A leucine set among acidic side chains, at the start of a helix, marks this site on a DUF2188 domain-containing protein from Kribbella. The binder is a nanobody, numbered sequentially along its chain. All structures and binding outcomes here are computed predictions, not measurements.

Target: MSTPALSDKTPRRPAPGSDLARGVPAEFVETYYVDGAWHSRRHDSRVPFASGDDELDQIALGSQVARWNRLPHIIRTASGDIAEVLYVS

Starting nanobody: QVQLQESGGGLVQSGGSLRLSCAASRNLDSSGKMGWYRQAPGNQRELVASITGSGYTTYVDSVKGRFTISRDIAENTVYLQMNSLNPEDTAVYYCKGLFFEGGPLGVYWGKGTQVTVSS

At the outset, the nanobody's K33, Y37, S50 and K96 meet the target's acidic D54, E55 and D57. Its CDR3 lays hydrophobic side chains along the helix and against target L86, while CDR2 reaches the strand at A83 and E84. Each mutant is built from, and compared with, the best design so far, the incumbent.

Is binding enhanced by G53N with L98V? Yes, it is predicted to be enhanced. In CDR3, the smaller valine still covers target L56, I59 and A60, and binder F100 now reaches target V88. In CDR2, position 53 loses its backbone hydrogen bond to target E84. Valine may fit the helix more neatly, but neither substitution is tested alone. Both carry forward.

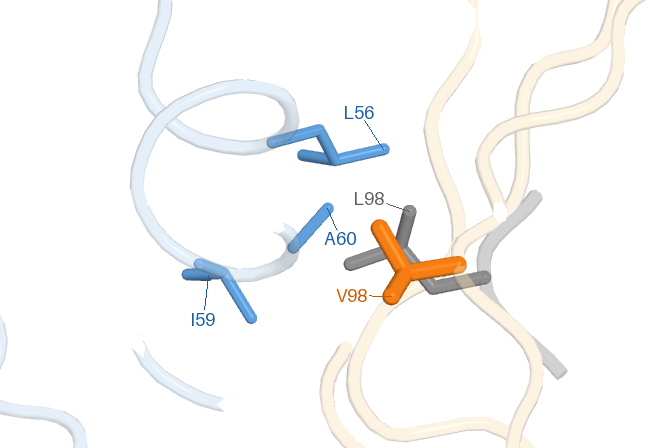
L98V beside target L56, I59 and A60, with the old side chain gray, the new one orange and target residues blue. Only one of the repeated predictions is pictured each time, with dashes for its possible hydrogen bonds; the discussion ignores those that don't recur across predictions.

Does S54R with K96Y strengthen the nanobody's hold? No, predicted binding gets far weaker, and no reliable pose emerges. In the incumbent, binder S54 hydrogen-bonds to target A83 and E84, while K96 in CDR3 forms salt bridges with target D54 and D57. Tyrosine cannot supply that charge, though the bulky arginine may also contribute.

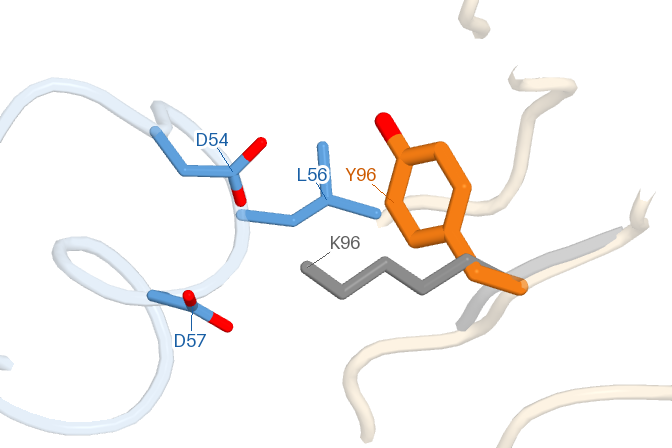
K96Y laid onto the earlier pose, with target D54, L56 and D57.

Will N53G with Y56R let the binder engage more strongly? No, less strongly, the model predicts. Position 53 only grazes target E84 either way. Binder Y56 in CDR2 rests on target T77 and A83, whereas arginine keeps only A83. A flat ring may suit that surface better, though the restored glycine could share the cost.

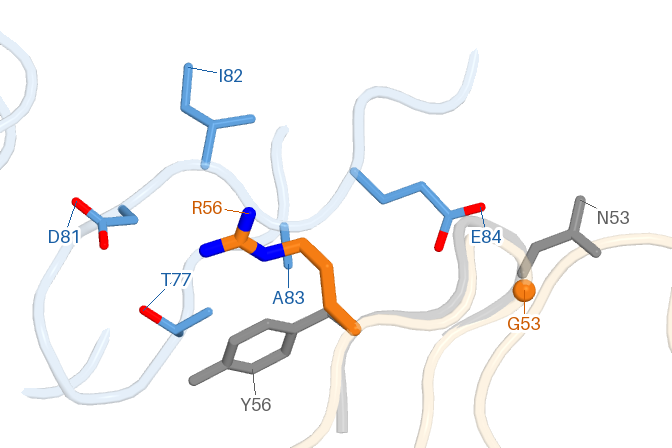
Y56R and N53G near target T77, A83 and E84.

Is binding enhanced by S54N with L105G? No, the prediction is essentially unaltered. Asparagine preserves the serine's hydrogen bonds and adds packing on target E84. Glycine gives up the CDR3 leucine's coverage of target S63, Q64 and R67, scarcely reaching A60. A gain may offset a loss, or both may matter little.

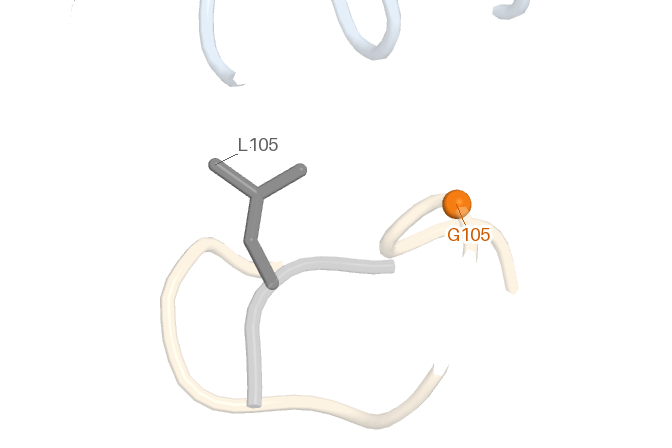
L105G, with the old binder laid onto the new pose and no target residue near enough to draw.

Does P104G tighten the hold? No, computed binding gets weaker. This CDR3 proline has no consistent target contact, and glycine merely brushes target R67. Proline restricts the backbone, so it probably helps by holding the loop in shape.

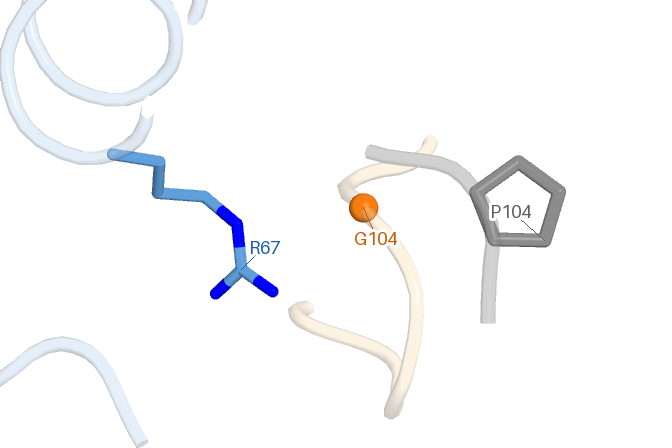
P104G near target R67.

Will T52A with K96N bring stronger engagement? No, it is predicted to be far weaker, without a dependable pose. Alanine removes the CDR2 hydroxyl that hydrogen-bonds to target E84, and asparagine is too short and uncharged to replace the lysine's salt bridges. Losing K96 is common to both large drops so far, though never in isolation.

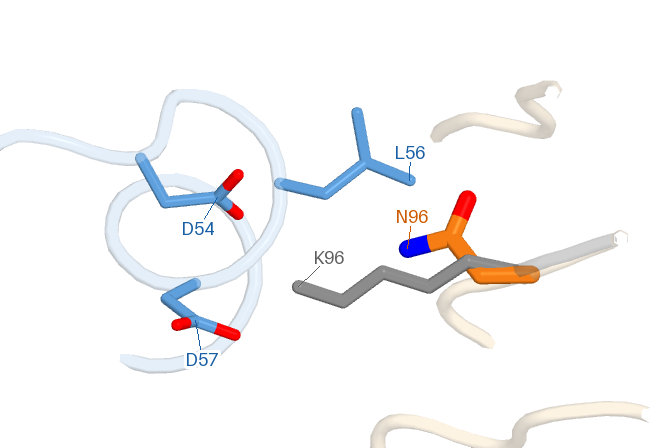
K96N laid onto the earlier pose, with target D54, L56 and D57.

Is binding enhanced by G32Y with S50W? No, it is greatly diminished in the model, which cannot place the binder with confidence. Binder G32 in CDR1 lies just within reach of target I75 and L86, and S50 in CDR2 sits by target E55 and L56. Large rings in place of these small residues may crowd the interface.

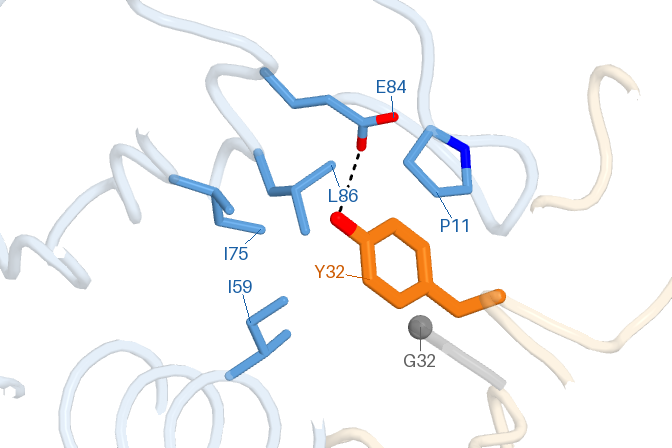
G32Y among target I59, I75, E84 and L86.

Does G32I alone strengthen the hold? No, predicted binding stays roughly where it was. Isoleucine packs against target L86, and binder L105 gains a backbone hydrogen bond to target Q64. However, binder F100 leaves target L86 and V88, and K33 leaves I59. The new side chain seems to trade contacts with its neighbors.

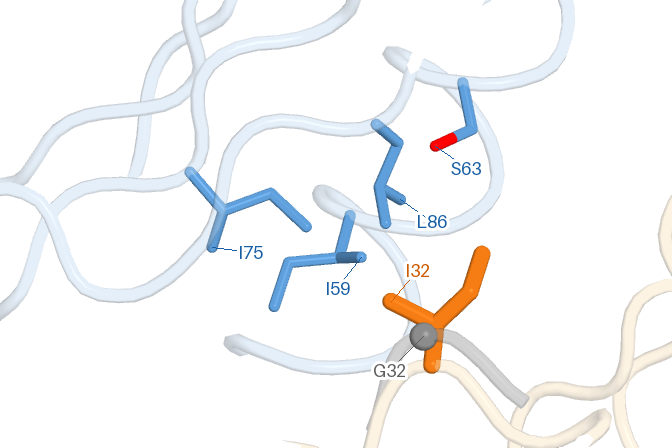
G32I with target I59, S63, I75 and L86.

Will G32I with G35P make the binder engage more strongly? No, modelled engagement weakens. Isoleucine meets target I59 and L86, and the proline and binder V107 meet L56. Yet framework Y37 loses its hydrogen bond and packing with target D54, and binder S54 loses its bond to A83. Since G32I alone is neutral, proline is the likely cause, perhaps by distorting the strand leading to Y37.

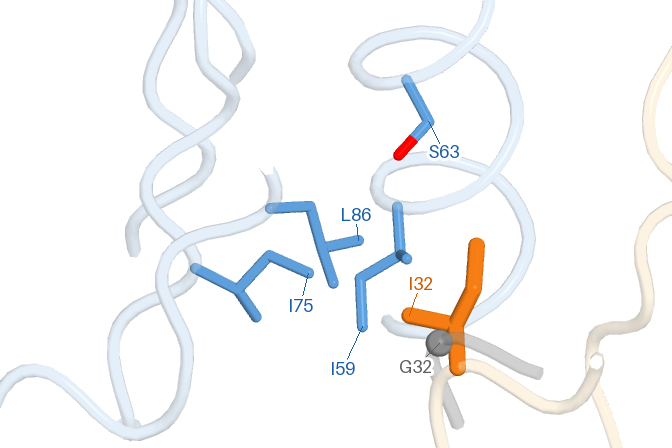
G32I beside target I59, S63, I75 and L86.

Is binding enhanced by T52V with L105R? No, it is computed to be essentially unaltered. Valine forfeits the threonine's hydrogen bond to target E84, and arginine packs on target R67, bringing like charges together. Meanwhile, binder K33 switches its salt bridge from target E55 to E84, S50 bonds to E55, and Y56 bonds to the backbone of A78. These rearrangements may compensate.

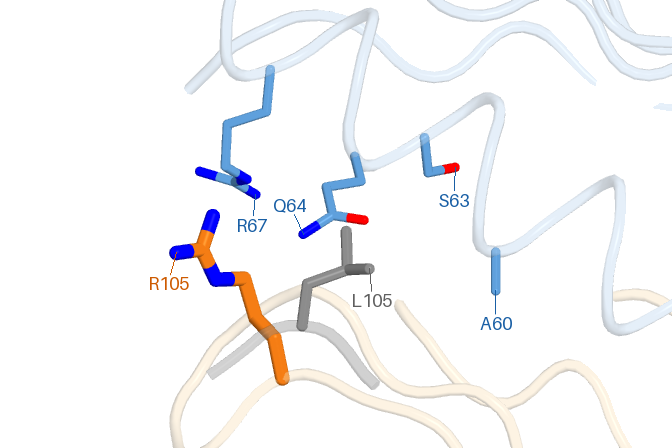
L105R with target A60, S63, Q64 and R67.

Does Y56G with K96G strengthen the hold? No, predicted binding gets far weaker, and the pose becomes uncertain. The glycines remove the ring resting on target T77 and A83 and the charge paired with target D54 and D57. Every mutant lacking K96 fares this way, each with a different second substitution, which suggests that the lysine anchors the interface.

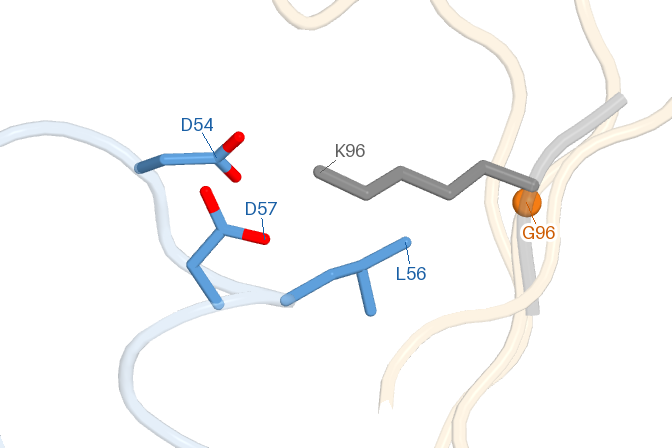
K96G with target D54, L56 and D57.

Will L105I let the binder engage more strongly? Yes, more strongly, by prediction. Isoleucine retains the leucine's contacts with target A60, S63, Q64 and R67, extends to V88, and adds a backbone hydrogen bond to Q64. Branching nearer the backbone may seat this part of CDR3 better on the helix. L105I joins the incumbent.

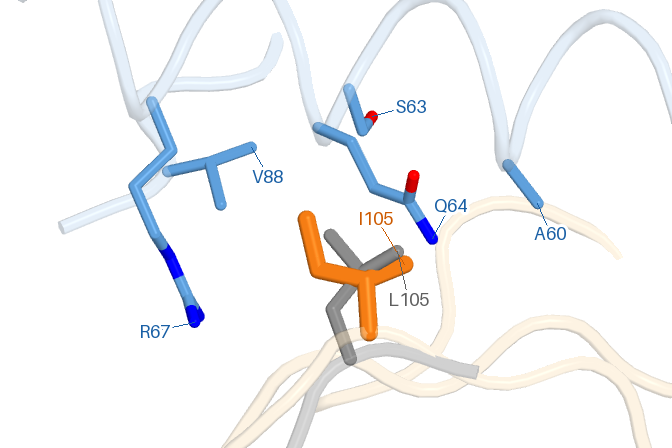
L105I against target A60, S63, Q64, R67 and V88.

Is binding enhanced by G32Y with P104Q? No, the model finds it diminished. Tyrosine packs on target S63 and L86, while glutamine lacks even the proline's faint touch on R67. Binder F100 loses L86 and its backbone hydrogen bond to R67, and binder S54 loses its bond to A83. Competition for L86 or a looser CDR3 could each be responsible.

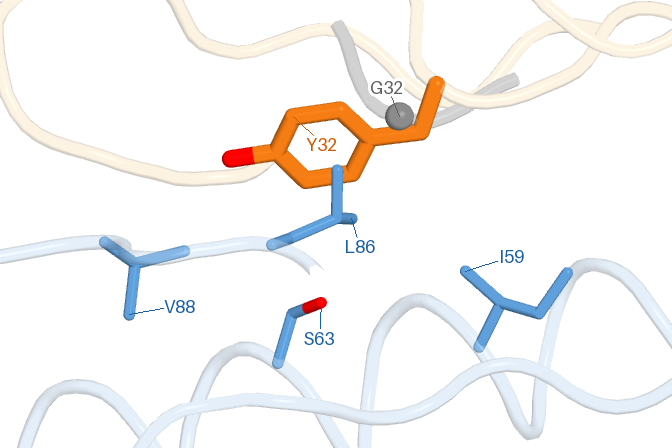
G32Y near target I59, S63, L86 and V88.

Does K33Y with T52S strengthen the hold? Yes, it strengthens predicted binding. In CDR1, tyrosine replaces the salt bridge to target E55 with a hydrogen bond, keeps L56 and I59, and spreads onto I75 and E84. A ring tipped with a hydroxyl plausibly suits this mixed greasy and acidic surface. Serine hydrogen-bonds to E84, which this incumbent's threonine only skims. Binder S50 also bonds to E55, and F100 gains I59 while leaving V88. The substitutions share the credit and carry forward.

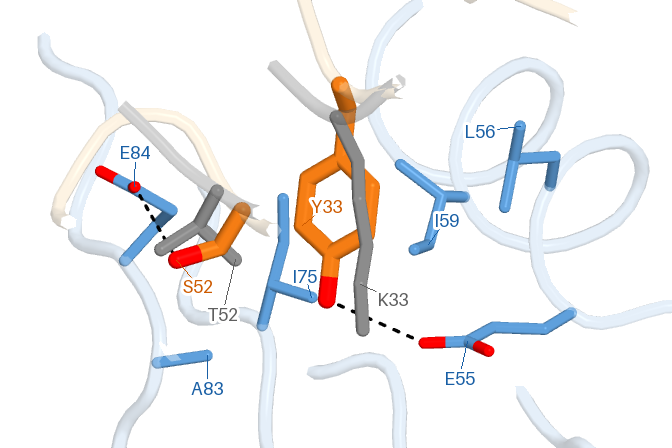
K33Y and T52S with target E55, L56, I59, I75 and E84.

Will L28I with F100W bring stronger engagement? No, the model expects it to be about as strong. Position 28 in CDR1 makes no lasting target contact with either side chain. Tryptophan keeps the phenylalanine's contacts with target I59, S63, R67 and L86, adding V88 and a hydrogen bond to S63. The smaller ring apparently does enough already.

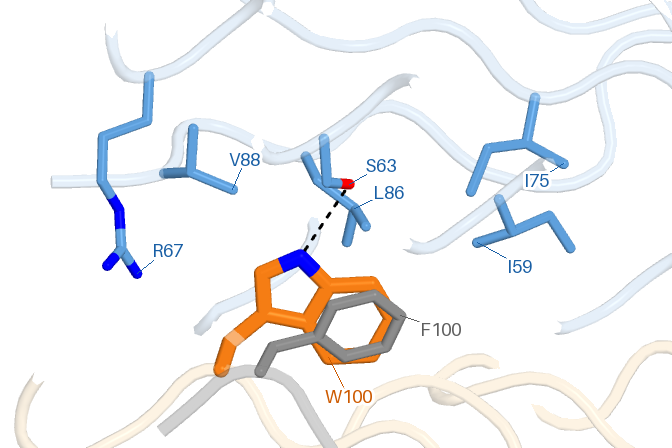
F100W among target I59, S63, R67, L86 and V88.

Is binding enhanced by N53L? Yes, the prediction is for enhanced binding. Leucine keeps the backbone hydrogen bond to target E84 but loses the asparagine's packing there, and binder S54 loses its bond to A83. The contacts do not explain the gain. N53L is retained.

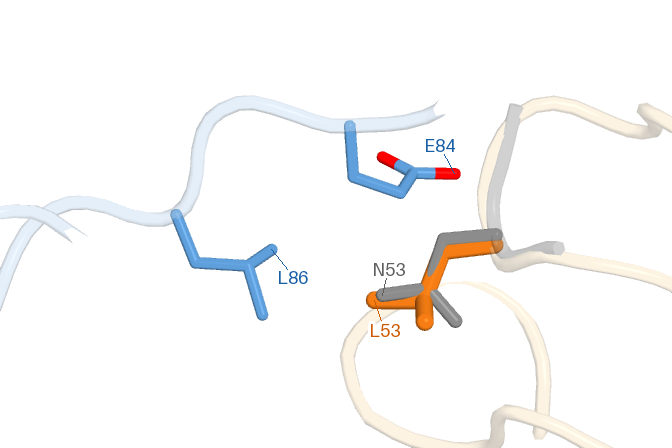
N53L beside target E84 and L86.

That mutant is the best design overall. It differs from the start by K33Y, T52S, G53L, L98V and L105I, has a confidently modelled interface, and is predicted to bind far better.

Final nanobody: QVQLQESGGGLVQSGGSLRLSCAASRNLDSSGYMGWYRQAPGNQRELVASISLSGYTTYVDSVKGRFTISRDIAENTVYLQMNSLNPEDTAVYYCKGVFFEGGPIGVYWGKGTQVTVSS

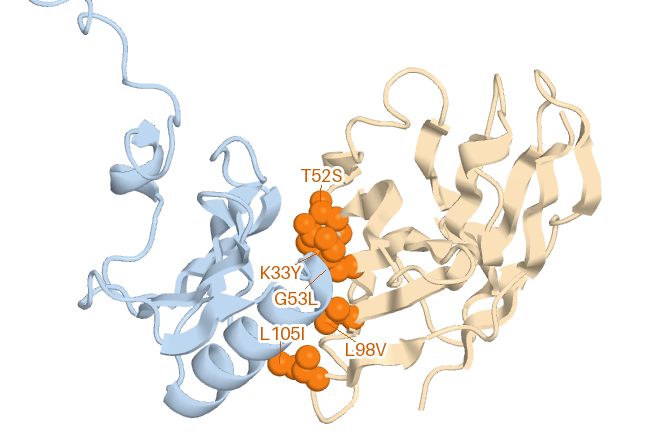
The final complex, with the target pale blue, the binder pale orange and side chains that differ from the start as orange spheres.

For this target, the predictions favor a positive charge at binder position 96, paired with target D54 and D57, and a tyrosine at 37 bonding to D54. Target E55 and E84 take neutral hydrogen-bond donors: tyrosine at binder 33, whose ring also covers target L56, I59 and I75, and small serines at 50, 52 and 54. Along the helix, the favored design has branched hydrophobic residues, valine at 98 and isoleucine at 105, with an aromatic at 100 reaching target L86. It also keeps proline at 104, leucine at 53 and tyrosine at 56 against target A83.

The predictions argue against removing K96, loosening CDR3 at 104, placing proline at 35, or crowding 32 and 50 with large rings. Extra bulk at 32 or 100 brings no predicted gain in the mutants tried, so a new contact is no guarantee of a better design.